# Engineering a nanobody against a HicB family antitoxin

The target was the HicB family antitoxin of a bacterial toxin-antitoxin system, possibly a single domain of it.

Target sequence: MEKNLDFYLNISYPIEIEKIAPDEGGGILASIPMLGKHAFLGDGETIEEALANLEEIKTYLFQKYLNQGIPIPLYS

Starting nanobody, numbered sequentially along the chain: EVQLVESGGGLVQAGGFLRLSCELRGSTVGLRIMAWFRQAPGKEREFVAGMVRDTYYAEFVKGRFTISRDNAKSTVYLQMSSLKPEDTAIYFCARMKSGDFEFQPELAAYWGRGTQVTVSS

This is the structural model for those sequences.
């Protein structure tokens, strides 16, 4: 049985959260560094907003990778 | 209300230079993930250059365009050099929700209305 989108969306990848200095644009940046330094980013004015945007890009990219046959790293 | 206002487009001869500007207005949200796209007649909108912390460029612009920003002015720039007729397009600024190496148009939160760049031979 092949792993589907829901399988990967339920993996608890480590998330990094960074508060961005005002002179660099401000706000909150959320990321999943193990999935790629630049690929899995979400930003917002709050942590909740940044995480929601990260989940949106994660969903989009995981679907894209599955369609293209690109392996998604596992984590446990 | 958030607005992106592009300017700096125009008619220029091949080999010439232009500097596009994109001002973010009406928002407290900064310039964290910004990108330039372009669209020629009859073609799909394509990624040109993007900026998160680092800069990223499409292969067709290799070494000819530079993206930069001035956070105090809430403005992102695209410095264009060695322009070719095939660079003729409407250039759009976008504020992205997120990005990958390819900066997908579907992930734009806000779009500008675009500025026309026409490069004559």
């Amino acid at each position: 049985m092949e792993k589907n989108l829901d399988f990967y969306l339920n993996i608890s990848y480590p998330i990094e959260i960074e508060k961005i200095a005002p002179d660099e644009g401000g706000g909150i940046l959320a990321s999943i560094p193990m999935l790629g330094k630049h690929a899995f980013l979400g930003d917002g004015e709050t942590i909740e907003e940044a995480l929601a945007n990260l989940e949106e890009i994660k969903t989009y990219l995981f679907q894209k990778y599955l369609n293209q046959g690109i392996p998604i790293p596992l984590y446990s | 209300e958030v607005q992106l206002v592009e300017s700096g487009g125009g008619l220029v001869q091949a080999g010439g230079f232009l500097r596009l500007s994109c001002e973010l207005r009406g928002s407290t949200v900064g310039l964290r993930i910004m990108a330039w796209f372009r669209q020629a007649p009859g073609k799909e909108r394509e990624f040109v250059a993007g900026m998160v912390r680092d800069t990223y460029y499409a292969e067709f612009v290799k070494g000819r365009f530079t993206i930069s920003r001035d956070n105090a002015k809430s403005t992102v720039y695209l410095q264009m050099s060695s322009l070719k007729p095939e660079d003729t397009a409407i250039y759009f600024c976008a504020r992205m929700k997120s990005g990958d190496f390819e900066f997908q148009p579907e992930l734009a939160a806000y779009w500008g209305r675009g500025t026309q760049v026409t490069v004559s031979s």

All structures and effects on binding described here were computational predictions, not measurements.

## Contacts around target D43 and E45

The first mutant carried T28H/I33R/D54N/F101Y. In the starting binder, I33 rested on target D43 and F101 on target H38, while T28 and D54 grazed target E45 and H38, respectively. When these mutations were made, predicted binding went down, and the starting design remained the incumbent. The mutant could not be placed reliably on the target, so no contacts explained the loss.

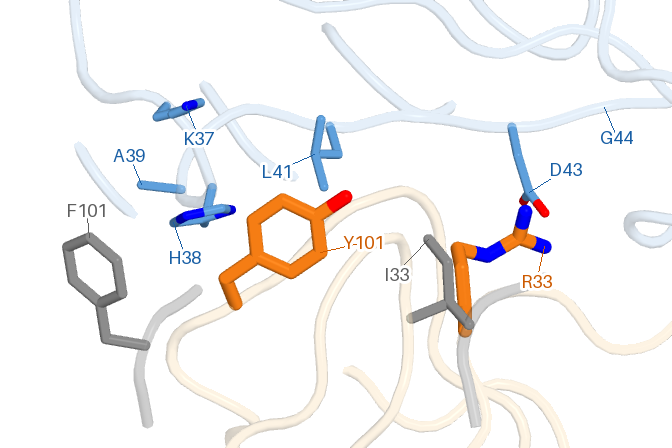
F101Y and I33R, laid onto the earlier pose near target H38, L41 and D43, with old side chains gray, new ones orange and target residues blue. These views use one predicted model apiece and draw its polar contacts as dashes; the text counts only contacts that most of the models share.

G30Q added a side chain in CDR1, where glycine had brushed target G25. This mutation left predicted affinity about as it was and was not kept. Q30 hydrogen-bonded to target E45, but binder V29 lost its packing against that residue, and several CDR3 contacts shifted. The gains and losses may have cancelled.

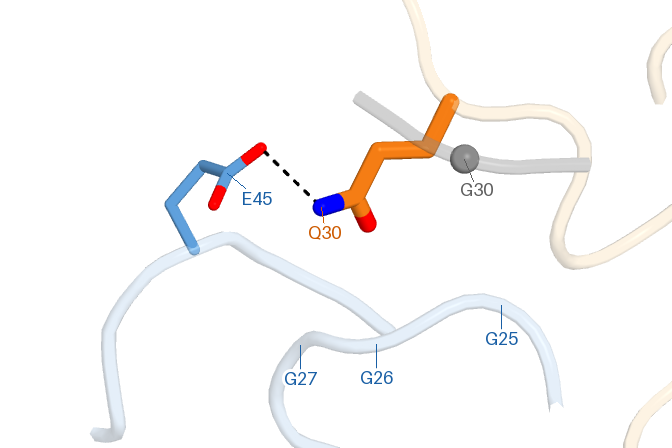
G30Q beside target G25, G26, G27 and E45.

## CDR3 and the helical face of the target

In L31F/M96F/Q104L, the original L31 had no stable partner, M96 lightly touched target D43, and Q104 lay against target Y60 and hydrogen-bonded to it. With these mutations, the modelled association seemed to improve, and the mutant became the incumbent.

F31 now met target G25, F96 still only skimmed target D43, and L104 kept the Y60 packing without the hydrogen bond. Binder G99 gained a backbone hydrogen bond with target F40, while K97 lost its salt bridge to target E56. Leucine plausibly suited the tyrosine ring, although no single mutation could be credited.

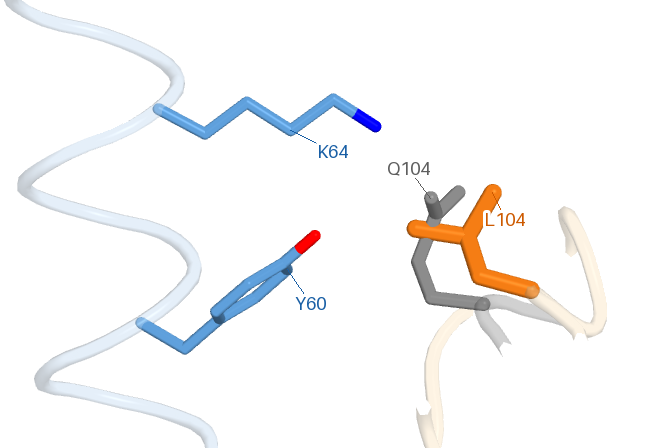
Q104L beside target Y60 and K64.

K97H/D100Q/F103S/L107M lay entirely within CDR3. K97 had shared a backbone hydrogen bond with target D43, D100 had contacted target A39 and L61, and L107 had leaned on target I57 and Y60. F103 had no lasting contact. Provided all four mutations were present, the binder's hold was predicted to tighten, and they were carried forward in a new incumbent.

H97 kept the backbone bond, added another hydrogen bond to D43 and packed against target N53. Q100 retained A39, M107 retained I57 and Y60, and S103 stayed free. At target H38, binder E102 gained a hydrogen bond as Y56 lost one. The fit of the histidine, or removal of a charge from the nonpolar patch at A39, may have helped.

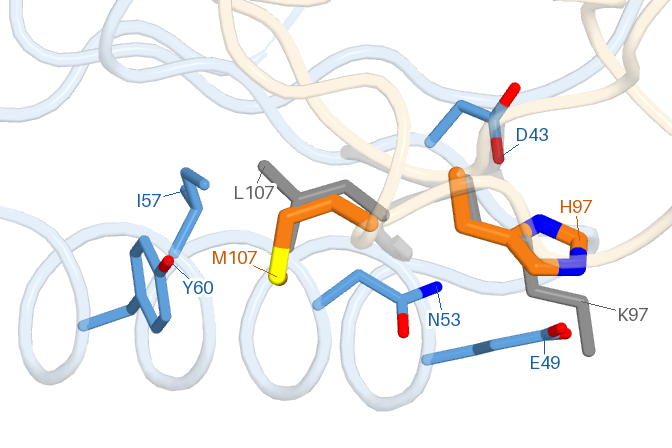
K97H and L107M with target D43, N53, I57 and Y60.

R53N/Y56A/L104W reached into both CDR2 and CDR3. R53 had formed a salt bridge with target E18 and lain against target I20, while Y56 contacted target H38 and L104 target Y60. The computed verdict was a probable large loss of affinity, and the incumbent stood. No dependable binding geometry emerged. Shortening two CDR2 side chains may have removed needed support, or the tryptophan may have been too bulky.

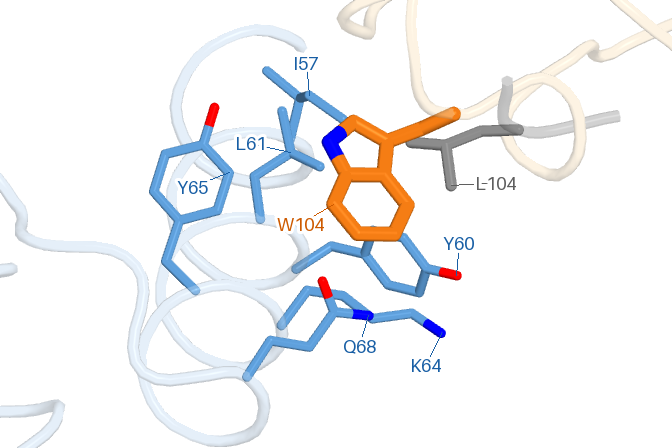
L104W among target I57, Y60, L61, K64 and Y65.

L104V shortened the binder side chain resting on target Y60. When this mutation was made alone, predicted binding stayed roughly level, and leucine was retained. V104 still reached Y60, and contacts gained elsewhere, including a salt bridge from binder R32 to target D43, brought no clear benefit. Either aliphatic side chain appeared adequate against the ring.

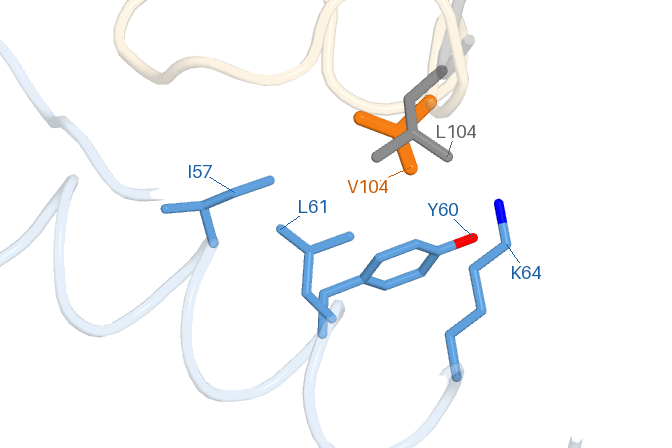
L104V near target I57, Y60, L61 and K64.

H97Y replaced the histidine that hydrogen-bonded to target D43 and packed against target N53. The mutation weakened predicted affinity and was discarded. Y97 preserved the backbone bond and the N53 packing but lacked the additional bond to D43. That polar interaction probably mattered, since new contacts from binder L104 to target L61 and K64 did not compensate.

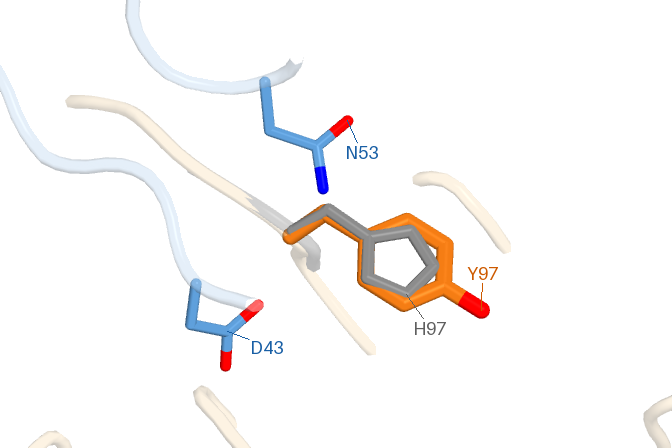
H97Y beside target D43 and N53.

## The target surface from H38 to D43 and its surroundings

G30V/Y56H/E102D/E106D involved all three CDRs. G30 had skimmed target G25 to G27 and E45, Y56 had contacted target H38, and E102 and E106 had hydrogen-bonded to target H38 and Y60, respectively. With this set, the modelled association seemed to deteriorate, so the incumbent was unchanged.

V30 settled against G25, but H56 scarcely reached H38, neither aspartate held a steady contact, and binder F101 also left H38. Aspartate has the charge of glutamate but is one methylene shorter, so lost reach was a plausible contributor.

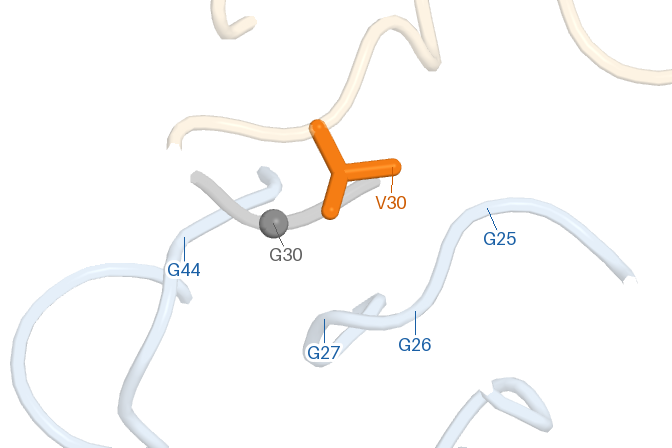
G30V near target G25, G26, G27 and G44.

R53Y/Y56I/H97Y/L104R changed the binder's partners for target E18 and I20 (R53), H38 (Y56), D43 and N53 (H97), and Y60 (L104). Once these mutations were present, the predicted hold loosened greatly, and none was kept. The complex was too uncertain for contacts to be assigned. H97Y had already been unfavorable alone, and removing the E18 salt bridge or placing a charge against Y60 may have added to the cost.

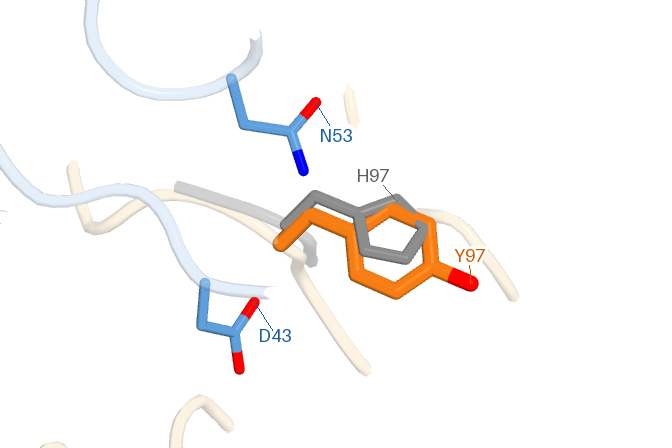
The H97Y mutation of this combination, with target D43 and N53.

Before G30R/V52I/G99H/E106Y, G30 had lightly touched the target's glycine-rich loop and E45, and V52 had sat against target L29. G99 had paired with the backbone of target L41, and E106 had hydrogen-bonded to target Y60. The prediction pointed to a probable steep fall in affinity, leaving the incumbent in place. No reliable pose was found. Histidine might have crowded the close backbone approach at position 99, but its effect was not isolated.

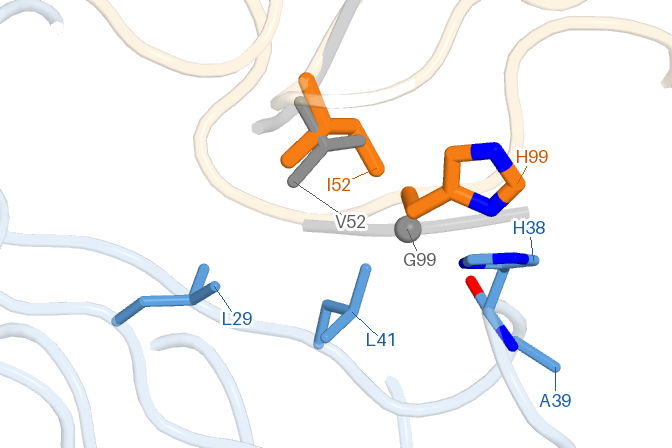
G99H and V52I with target L29, H38, A39 and L41.

V29S/F31L/H97R came next. V29 had grazed target E45, and H97 had engaged target D43 and N53. In this incumbent, F31 nestled against target I20, G27 and D43 and shared a backbone bond with target G26. When the three mutations were introduced, computed binding dropped, and the mutant was set aside.

All three new residues made only glancing contacts, although binder R32 gained salt bridges to target D43 and E45. Like tyrosine, arginine failed to reproduce the bonding of H97, which suggested that geometry mattered more there than a positive charge near D43.

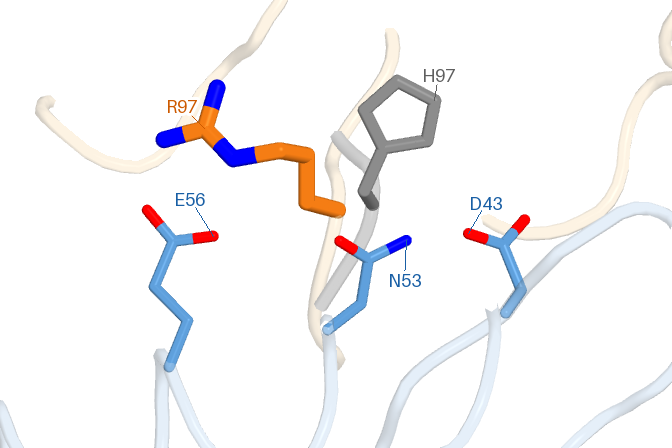
H97R near target D43, N53 and E56.

R95H/G99V/M107F altered the salt bridge partner of target D43, the backbone partner of target L41, and the methionine lying on target I57 and Y60. The combination reduced predicted affinity and was not adopted.

H95 had no stable contact, and binder E102 lost target H38. V99 kept its backbone bond and added packing against L41, F107 covered target E56 as well as I57 and Y60, and R32 again bridged to target D43 and E45. These additions apparently could not offset the lost polar contacts.

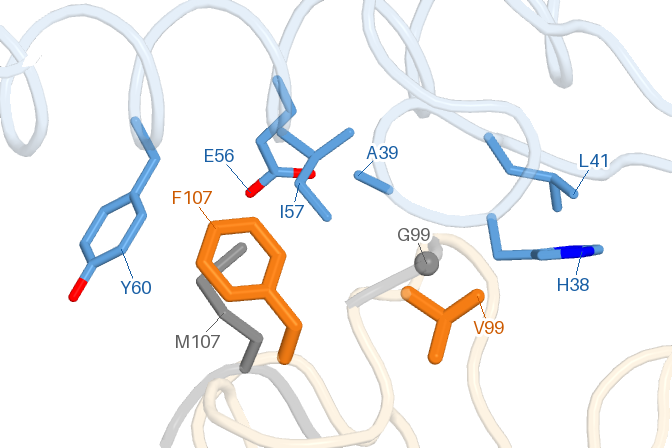
G99V and M107F with target L41, E56, I57 and Y60.

Y56H/G99D/Q100L centered on one short target segment, where binder Y56 had touched H38, G99 had bonded to the L41 backbone and Q100 had rested on A39. With these mutations, the modelled association seemed to deteriorate sharply, and the incumbent remained. The mutant had no trustworthy placement. Burying an aspartate beside the nonpolar L41 was one possible cause, though the other mutations could have contributed.

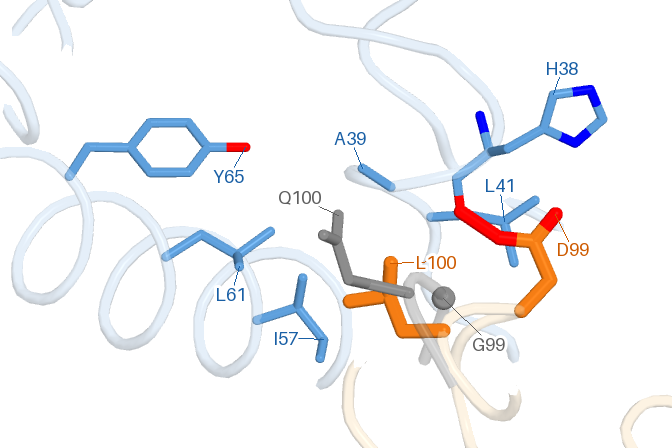
Q100L and G99D among target H38, A39, L41, I57 and L61.

## CDR1 and the target's glycine-rich loop

G30N replaced the binder glycine that brushed target G25 to G27 and E45. With asparagine present, the binder's hold was expected to stay about the same, and glycine was kept. N30 lay against E45 and hydrogen-bonded to it. As with glutamine earlier, the new bond may have done little more than replace bonds to water.

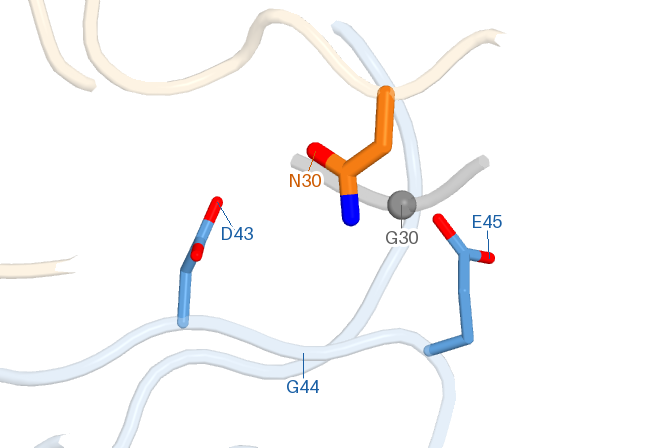
G30N near target D43, G44 and E45, with the old binder laid onto the new pose.

F31L, now alone, restored the starting residue where phenylalanine had contacted target I20, G27 and D43 and bonded to the backbone of target G26. The computed reading was a probable large gain in affinity, and this mutant became the incumbent.

L31 had no steady target contact, but its neighbor R32 gained packing against G27, a salt bridge with D43 and a hydrogen bond to the backbone of target G44. The smaller residue may have made room for the arginine. The D43 bridge was unlikely to be the whole explanation, having also appeared in mutants that did not improve. In hindsight, the loss with V29S/F31L/H97R probably arose from one or both of its other mutations.

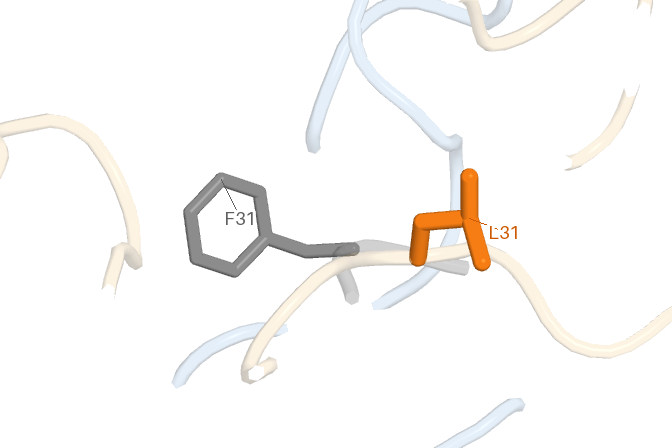
F31L, with the old binder laid onto the new pose and no target residue close enough to be drawn.

In G30N/I33L/Q100R, the old G30 had grazed target G25 and E45, and I33 had rested on target D43. Q100 had contacted target A39 and paired with the backbone of target H38. When these mutations were made, predicted binding fell steeply, and the incumbent was retained.

N30 bonded to the G25 backbone and L33 still met D43. R100 lay against target A39 and L61 but lacked the H38 backbone bond. Binder F101 lost its packing on H38, E102 its hydrogen bond to H38, and R32 its bond to target G44. Because G30N had been neutral in the previous incumbent, I33L or Q100R seemed the likelier cause.

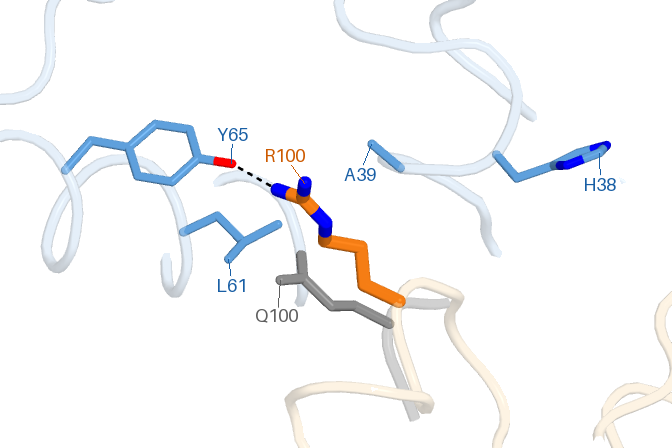
Q100R with target H38, A39, L61 and Y65.

## The interface as a whole

The best design carried M96F/K97H/D100Q/F103S/Q104L/L107M, with position 31 back to leucine. It was predicted to bind far better than the starting nanobody, through a confidently modelled interface.

Final sequence: EVQLVESGGGLVQAGGFLRLSCELRGSTVGLRIMAWFRQAPGKEREFVAGMVRDTYYAEFVKGRFTISRDNAKSTVYLQMSSLKPEDTAIYFCARFHSGQFESLPEMAAYWGRGTQVTVSS

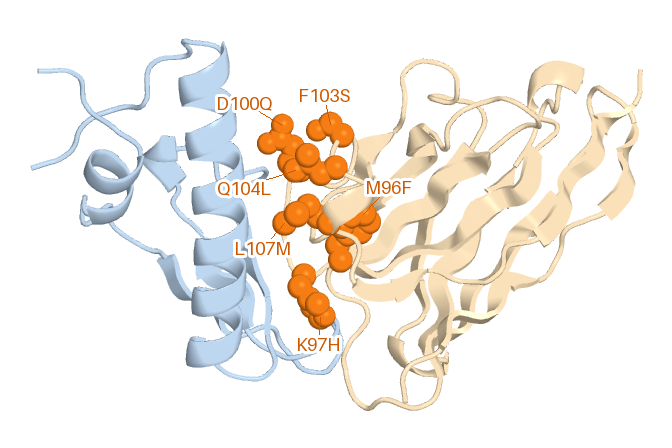
The whole final complex, with the target pale blue, the binder pale orange and side chains that differ from the start as orange spheres.

The predictions favored a binder that met the target's acidic residues with well-placed polar side chains: R32 at target D43 and E45, R95 and H97 at D43, and R53 at E18. Along CDR3, they favored backbone pairing of G99 and Q100 with target L41 and H38, and medium-sized nonpolar residues against the helix, with leucine or valine at 104 on target Y60 and methionine at 107 on target I57. Binder Y56, F101 and E102 surrounded target H38, while E106 hydrogen-bonded to Y60.

The clearest predicted preferences came from single mutations: histidine over tyrosine at binder position 97, and leucine over phenylalanine at 31, even though phenylalanine touched more of the target. An amide at 30 added no evident benefit. The predictions also argued against replacing binder I33, R53, Y56, R95 or G99, or shortening E102 and E106, although those mutations were tested only in combinations.